Designing a minibinder against a bacterial solute-binding protein

The binder covers a mostly helical surface of a bacterial family 1 extracellular solute-binding protein, where nonpolar patches lie among charged side chains and short stretches of loop.

Target sequence: MRRREFLKYSAMGAMGTMLGTVPGLSWAADKAVHWLTWENLAYDKYVADFTKSTGISIEKGFIGSDDEQFAKIRAGGGADWDLITPGLDKVELYVAADLLQPLDLSKIPNAAKRYAPFMNTPLGKKDGQVYGLPFYWGINPIVYRADLMDKEPDWSTLFEGEKYKGRLAMRDYALEAIAIAAMYVGIPRERIFKMDDKELAECKKACIAQKKLLRTYWNSIADLTNLFATGEVVCAFSWVPPYYDLRAKGINMGMAKPKEGVIGWCDTCAIPKDASPEGAAAAHELINYVIGPDYGYKLALDGPYAISTSTARDRLTPEEQERIFIKDIGVMDSFVWKENPADYGKWVRIWNEVKAS

Starting binder, a helical protein of 89 residues: MTDEQKDELAEIIADDLEEIFQNQKGRSMSDSERERLKSIIRENIDELSEDSDFGSEDIDNYIEDGDSSEDLLDFILTVYIIAYYEFIR

Folding the sequences together gives this model.
């Protein structure tokens, strides 16, 4: 059994024939967009107005992980979807495997309002064409028990914080753990994903020294949230949700964005190469909607995520803007946008050596 | 993971990377290029799976049907990315 042999051959270029057949009837009946994405981005409350205004139905599929999506599309599943949601840092792999068609930005007028990092990033592009358009984004900051710490932490707290020995946590993920070590040791932000062997060795040394301070290397956000709630962890590199979830339960949580840098992440909209012309046209309309003011406003109200454009910003209160990091737009210049280093294998091996030390 | 399972995973990953090679080069890999790629993949599987606790059934399901746990998919994609950067790019 070979996954590649599950390839589809589209007959969509062949029109059904009978005397008097209108050439467009078969494709004109396809008023749907097949969207493979994260379930919490596709709730009916976010997207019902798209269907109402355009007449285009949304046929949803849900991904469980970035890796699952890539595997599905590689195996020929790209013919089943008009719009997919790859991480910005992974678009290169899709383009290299010839899985995507380039976007027509003239069909996505809201893209002109992307925030500067998403306008200027080389990621998601090849040969001057955009294959993955920034869709929504966030950061991975320090989250901490403000009631159990005497001051706001920074990265040095996670690497030198003997006061909190056995109550700190780092994520079990080579890319982020080593990038945070790089921020701590003073590697310039623009070099973090381009470090040489000497710089990587300095990061490894910092990660090894850190190990004795940690309660755990977390790999489940639910587990980390529980460790915060019990006070077994007081400070960690974390995703944002534990901050809001535990504050809603009355726990005095803090969030810090160290000036050395904070990891930013971004997911994109991309159209599979094998999407039909009608599906691709519908996908362009959906892309414009999900980076637009209506969707962006609704998404921002429910959680800590911003769309890639400023289209919804003026509809939000200053508090709502601050929650999703768009109140002071200049703060985005301080984020270290996640990408794969060319020598990623060295990062994985270093991280395994740290954990085994 | 057994040596047989490692060899089968390496073949699957090599097949996937062969497609990228053909898209970029306009030709199939030579036998020697393919063997070098499989050696790179197998070395990374050996090194990175050393302390891994993947279930044998989970690996067999992936080999047969492409279905696996999230942890195994993460591992496979990691090896795929490393081999892409070391051999293709």
């Amino acid at each position: 059994m070979r996954r590649r042999e599950f390839l589809k051959y589209s007959a969509m270029g062949a029109m059904g024939t009978m005397l008097g057949t209108v050439p467009g009837l078969s494709w004109a009946a396809d008023k749907a967009v097949h969207w493979l994405t994260w379930e919490n981005l596709a709730y009916d409350k976010y997207v019902a107005d798209f269907t109402k205004s355009t007449g285009i139905s949304i046929e949803k599929g849900f991904i469980g992980s970035d890796d699952e999506q890539f595997a599905k599309i590689r195996a020929g599943g790209g013919a089943d979807w008009d719009l997919i949601t790859p991480g910005l840092d992974k678009v290169e792999l899709y383009v290299a495997a010839d899985l995507l068609q380039p976007l027509d930005l003239s069909k996505i007028p809201n893209a002109a309002k992307r925030y500067a990092p998403f306008m200027n990033t080389p990621l998601g592009k090849k040969d001057g064409q955009v294959y993955g358009l920034p869709f929504y984004w966030g950061i991975n900051p320090i989250v901490y028990r403000a009631d159990l710490m005497d001051k706001e932490p920074d990265w040095s707290t996670l690497f030198e914080g003997e006061k909190y020995k056995g109550r700190l946590a780092m994520r079990d993920y080579a890319l982020e753990a080593i990038a945070i070590a790089a921020m701590y040791v003073g590697i310039p932000r623009e070099r973090i994903f381009k470090m040489d062997d000497k710089e990587l060795a300095e990061c490894k040394k910092a990660c090894i020294a850190q190990k004795k301070l940690l309660r755990t290397y977390w790999n489940s956000i639910a587990d980390l949230t529980n460790l915060f709630a019990t006070g077994e962890v007081v400070c960690a590199f974390s995703w944002v949700p534990p901050y809001y979830d535990l504050r809603a339960k009355g726990i005095n949580m803090g969030m810090a964005k160290p000036k050395e840098g904070v990891i930013g992440w971004c997911d994109t909209c991309a159209i599979p190469k094998d999407a039909s012309p009608e599906g691709a046209a519908a996908a362009h309309e959906l892309i414009n909607y999900v980076i637009g003011p209506d969707y962006g406003y609704k998404l921002a109200l429910d959680g800590p995520y911003a769309i890639s454009t400023s289209t919804a910003r003026d509809r939000l209160t200053p508090e709502e803007q601050e929650r999703i990091f768009i109140k002071d737009i200049g703060v985005m210049d301080s984020f270290v946008w996640k990408e794969n280093p060319a020598d990623y294998g060295k990062w994985v091996r270093i991280w395994n050596e740290v954990k085994a030390s | 993971m057994t040596d047989e399972q490692k060899d089968e995973l390496a073949e699957i990953i090599a097949d996937d990377l062969e497609e990228i090679f053909q898209n970029q080069k306009g030709r199939s890999m030579s036998d020697s290029e393919r063997e070098r790629l499989k050696s790179i993949i197998r070395e990374n599987i050996d090194e990175l799976s050393e302390d891994s606790d993947f279930g044998s059934e989970d690996i067999d399901n992936y080999i047969e049907d492409g279905d696996s746990s999230e942890d195994l998919l993460d591992f496979i994609l990691t090896v795929y990315i490393i081999a892409y950067y070391e051999f293709i790019r």

All structures and binding effects here are model predictions, so experiments might show something different.

Problem: How does I20A, in the binder's first helix, compare with the starting design?

Solution: It ranks higher and becomes the current lead. Ile20 rests against target Ala96 and Ala97, which alanine hardly reaches. Binder Asn23 gains a hydrogen bond to the backbone of target Val95, although binder Glu47 loses its salt bridge to target Arg349. The smaller side chain may let the helix settle better.

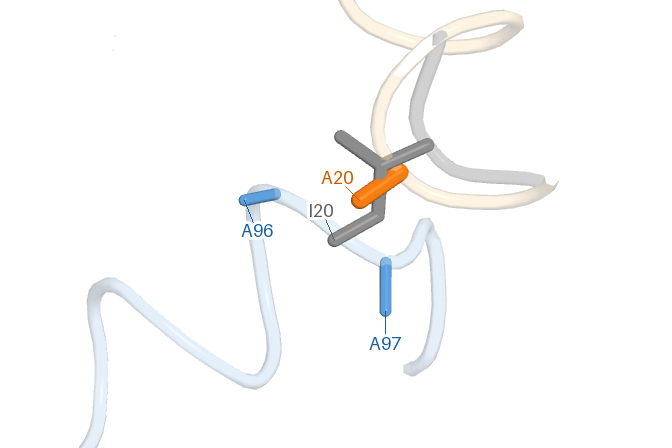
I20A beside target Ala96 and Ala97, with the old side chain gray, the new one orange and target residues blue. Each close-up shows one of several predicted models, with close polar atoms joined by dashes; the description keeps to bonds found in a majority of the models.

Problem: What follows from L77M+Y85N, both in the fourth helix?

Solution: Binding is predicted to be tighter, and both substitutions are kept. Met77, like leucine, lies against target Asp67 and Phe70. Asn85 trades tyrosine's hydrogen bond with target Glu92 for bonds to Asn340 and the Pro341 backbone, suggesting that a short amide suits this target loop. Binder Gln24 also bonds to target Lys126, and the Glu47 salt bridge returns as binder Glu86 loses its own. Neither substitution can be credited alone.

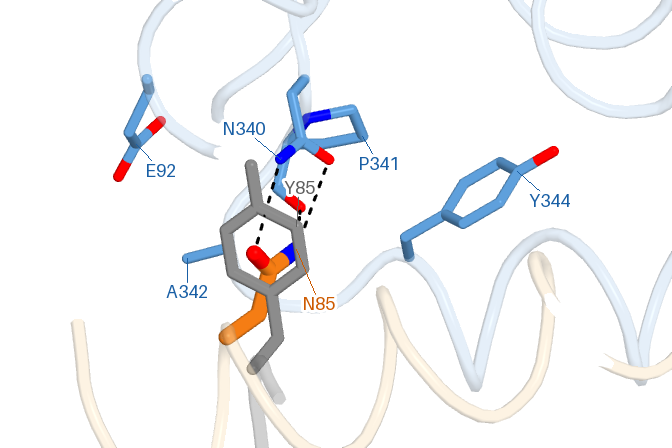
Y85N with target Glu92, Asn340, Pro341, Ala342 and Tyr344.

Problem: What does L73P do in the fourth helix?

Solution: The design ranks far lower. Leu73 leans on target Asp67 and Glu68, whereas proline only grazes Asp67. Lacking a backbone amide hydrogen, proline may also distort the helix.

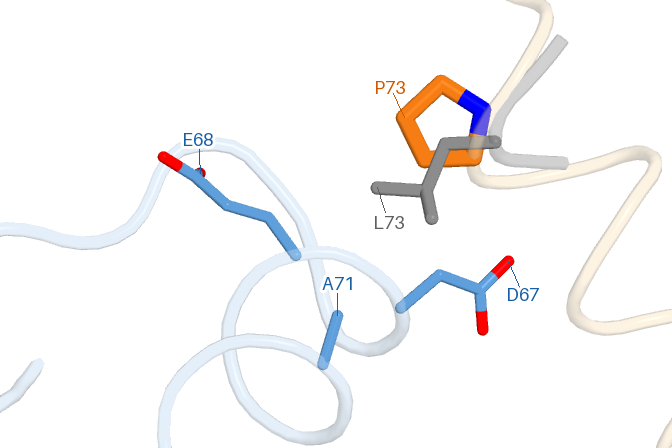
L73P with target Asp67, Glu68 and Ala71.

Problem: How does M77H+N85T+R89H fare, changing the fourth helix and the binder's tail?

Solution: Much weaker binding is predicted. His77 keeps methionine's neighbours, but Thr85 shifts to target Asp343, Tyr344 and Gly345, abandoning asparagine's hydrogen bonds. His89 touches target Ala342, giving up arginine's salt bridge to Glu92 and bond to the Asn340 backbone. Losing these polar anchors is a plausible cause.

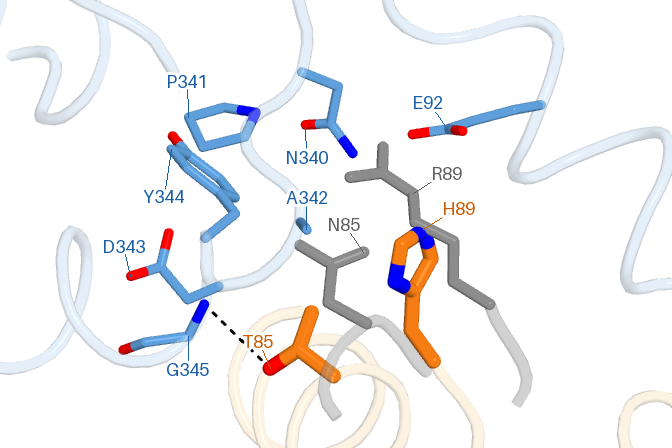
N85T+R89H with target Glu92 and Asn340 through Gly345.

Problem: Where does L73T+Y84N+R89K, in the same stretch, rank?

Solution: It falls far below the current lead. Tyr84 hydrogen-bonds to target Glu92 and covers Leu93 and Ala96, a nonpolar patch that asparagine scarcely reaches. Thr73 loses target Glu68, and Lys89 keeps the Glu92 salt bridge but lets go of target Asn340. Reduced packing probably contributes.

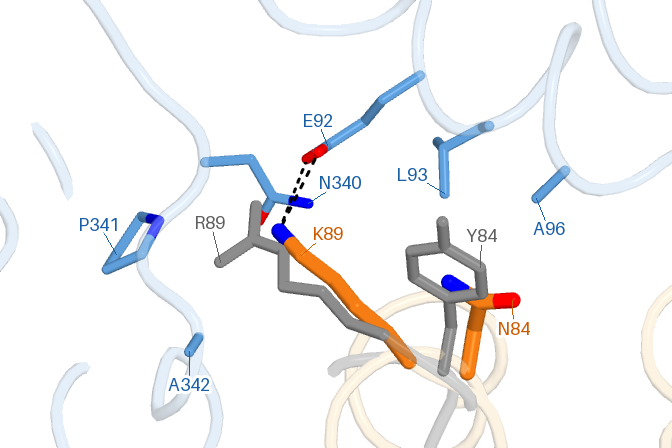
Y84N+R89K with target Glu92, Leu93, Ala96 and Asn340.

Problem: What happens with Y80N+R89Q, again in the fourth helix and tail?

Solution: This design ranks far lower, and it cannot be placed reliably on the target, so its contacts are unknown. In the current lead, Tyr80 meets target Phe70 and Arg89 pairs with target Glu92. Removing both the ring and the charge may leave too little to hold the helix there.

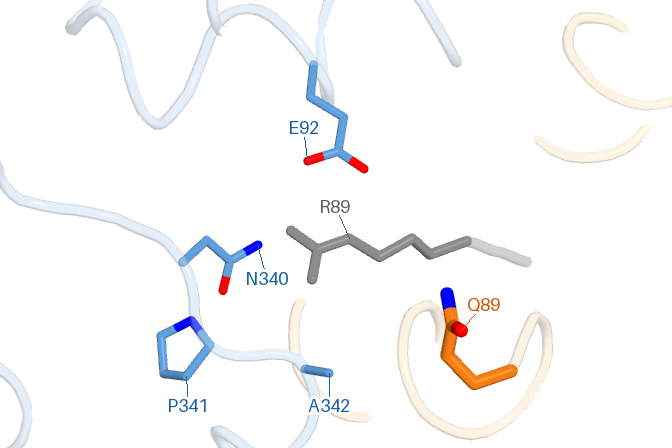
R89Q laid onto the earlier design's pose, near target Glu92 and Asn340.

Problem: How does D16M+Q24L+R89K compare, altering the first helix and tail?

Solution: The ranking is essentially unchanged, and the current lead stays. Met16 touches target Arg74 without aspartate's salt bridge, but binder Glu19 forms one instead, perhaps compensating. Leu24 retains target Ala96 while losing the Lys126 hydrogen bond. Lys89 still pairs with target Glu92, hinting that L73T+Y84N+R89K suffers mainly from its other substitutions.

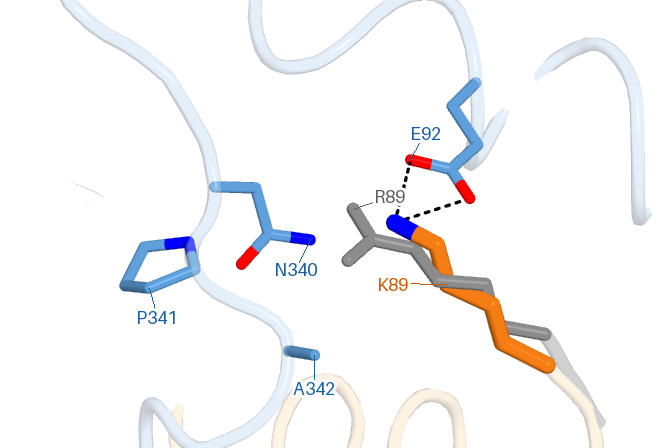
R89K with target Glu92, Asn340, Pro341 and Ala342.

Problem: What is the effect of E70L, early in the fourth helix?

Solution: Predicted binding is about the same, so the substitution is not adopted. Binder Glu70 just brushes target Ser65, while leucine settles against target Glu68. That added contact apparently counts for little alone.

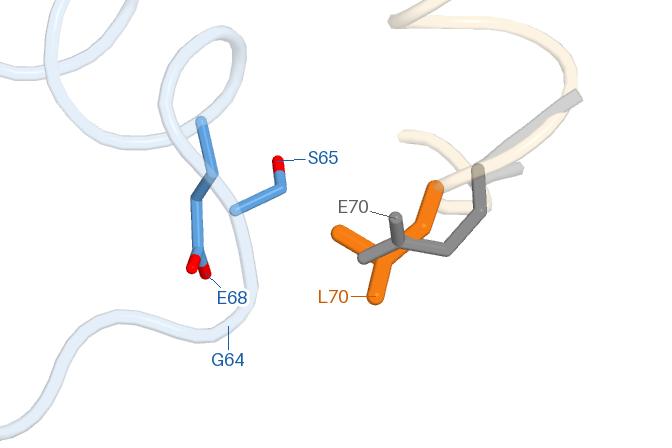
E70L with target Gly64, Ser65 and Glu68.

Problem: How does E47L+M77S+Y80R perform, spanning the second and fourth helices?

Solution: It is predicted to bind much more weakly. Leu47 cannot form the salt bridge with target Arg349. Ser77 hydrogen-bonds to target Asp67 but leaves Phe70, and Arg80 offers that ring a charged neighbour in place of an aromatic one. Poorer nonpolar cover and the lost charge pair may both matter.

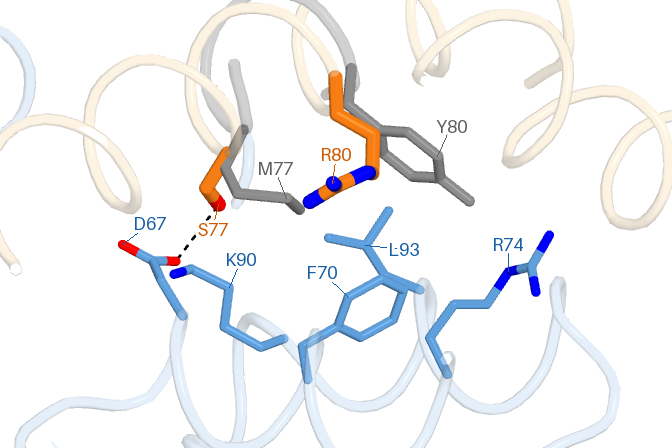
M77S+Y80R with target Asp67, Phe70, Arg74, Lys90 and Leu93.

Problem: What about D51F+Y80I, in a binder loop and the fourth helix?

Solution: The ranking drops sharply. Phe51 reaches target Asn352, where aspartate has no lasting contact, but Ile80 almost loses target Phe70. Binder Gln24 also loses its contacts. Each design so far that replaces Tyr80 ranks far lower, which suggests its ring matters, though none changes it alone.

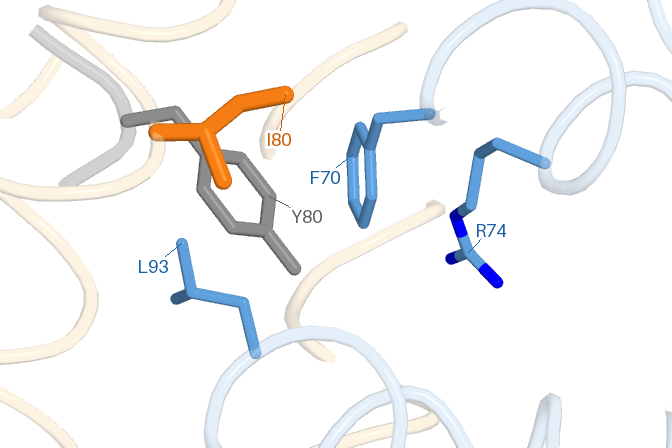
Y80I with target Phe70, Arg74 and Leu93.

Problem: Where does Q24M+D67L+E70L land, changing the first helix, a loop and the fourth helix?

Solution: It ranks higher and takes over as the current lead. Met24 lies against target Ala96 and Lys126, replacing a hydrogen bond with packing. Binder Asp67 has no steady partner, whereas Leu67 meets target Ala71, Lys72 and Ala75. Leu70 covers target Gly64 and Glu68, and binder Asp16 and Glu19 gain polar contacts with target Arg74. Since E70L alone is neutral, the gain probably involves the other substitutions, whose nonpolar chains suit alanines and lysine's hydrocarbon stem.

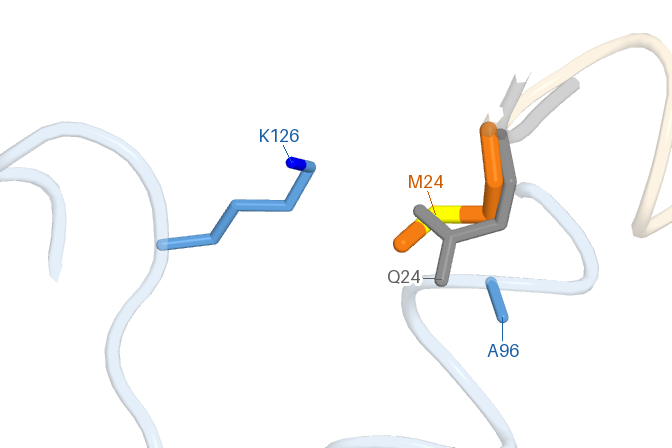
Q24M with target Ala96 and Lys126.

Problem: What does D16Y do in the first helix?

Solution: Weaker binding is predicted. Tyrosine still touches target Arg74, but the salt bridge and backbone hydrogen bond disappear, and binder Leu67 slips off target Ala75. Packing by a ring seems a poor exchange here.

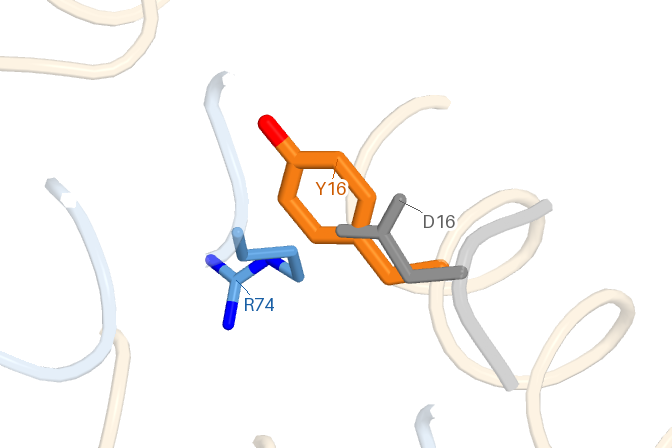
D16Y with target Arg74.

Problem: How does A20R+N85F fare, in the first and fourth helices?

Solution: It ranks far lower, with no dependable bound arrangement to inspect. In the current lead, Ala20 sits against target Ala96 and Asn85 bonds to target Asn340 and Pro341. Arginine may crowd the first site, and phenylalanine's side chain cannot make those hydrogen bonds.

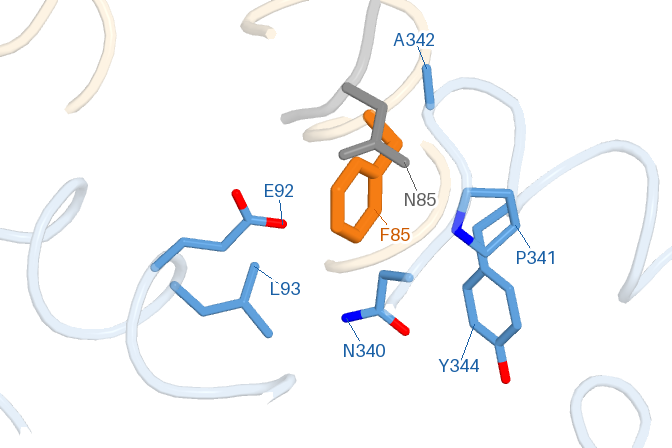
N85F with target Glu92, Leu93, Asn340, Pro341, Ala342 and Tyr344.

Problem: What comes of E19D, which shortens an acidic side chain in the first helix?

Solution: The design ranks about level with the current lead, which is retained. Asp19 loses glutamate's salt bridge to target Arg74. That bridge appears dispensable, perhaps because binder Asp16 already pairs with the same arginine.

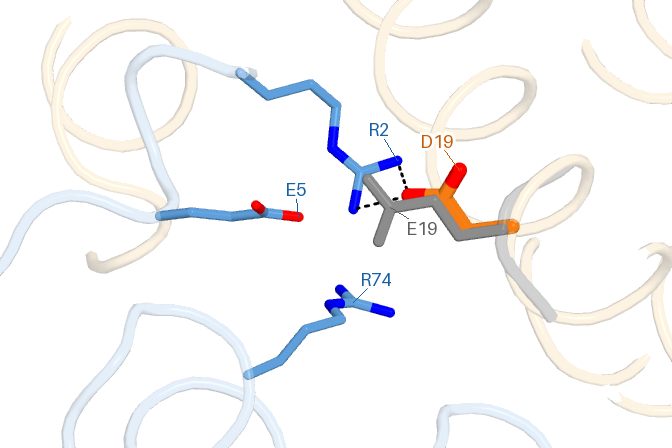
E19D with target Arg2, Glu5 and Arg74.

Problem: How does D16E+L73A compare, in the first and fourth helices?

Solution: It is predicted to bind more weakly. Glu16 keeps the salt bridge with target Arg74 but not the backbone hydrogen bond. Ala73 touches target Asp67 instead of Glu68 and Ala71, and binder Leu67 loses target Ala71 and Lys72. New contacts with target Arg3 and Arg4 apparently fail to offset these losses.

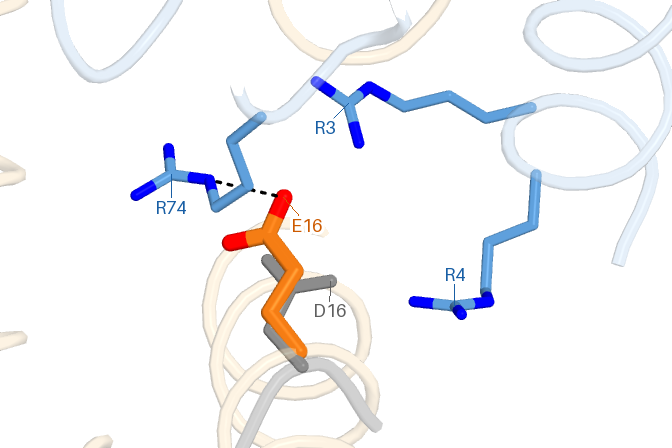
D16E with target Arg3, Arg4 and Arg74.

The best design overall carries I20A+Q24M+D67L+E70L+L77M+Y85N. It ranks far higher than the start, and its interface is predicted with confidence.

Its sequence: MTDEQKDELAEIIADDLEEAFQNMKGRSMSDSERERLKSIIRENIDELSEDSDFGSEDIDNYIEDGLSSLDLLDFIMTVYIIAYNEFIR

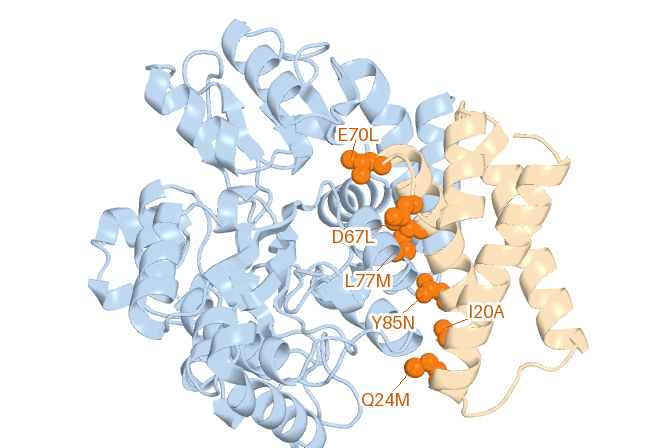
The whole complex, with the target pale blue, the binder pale orange and side chains that differ from the start as orange spheres.

The predictions favor a binder whose fourth helix supplies substantial nonpolar side chains: Leu73 against target Glu68 and Ala71, Met77 and Tyr80 against target Phe70, and Ile81 and Tyr84 against target Leu93. At the end of that helix they favor polar partners, with Asn85 bonding to the target's Asn340 loop and a positive residue at position 89 facing target Glu92.

Around this core, they favor a small residue at binder position 20, nonpolar side chains at 24, 67 and 70 taken together, and acidic residues near target Arg74 and Arg349. They argue against proline at binder position 73, tyrosine at 16, and combinations that shrink Leu73, strip the rings from Tyr80 or Tyr84, or give up the hydrogen bonds of Asn85.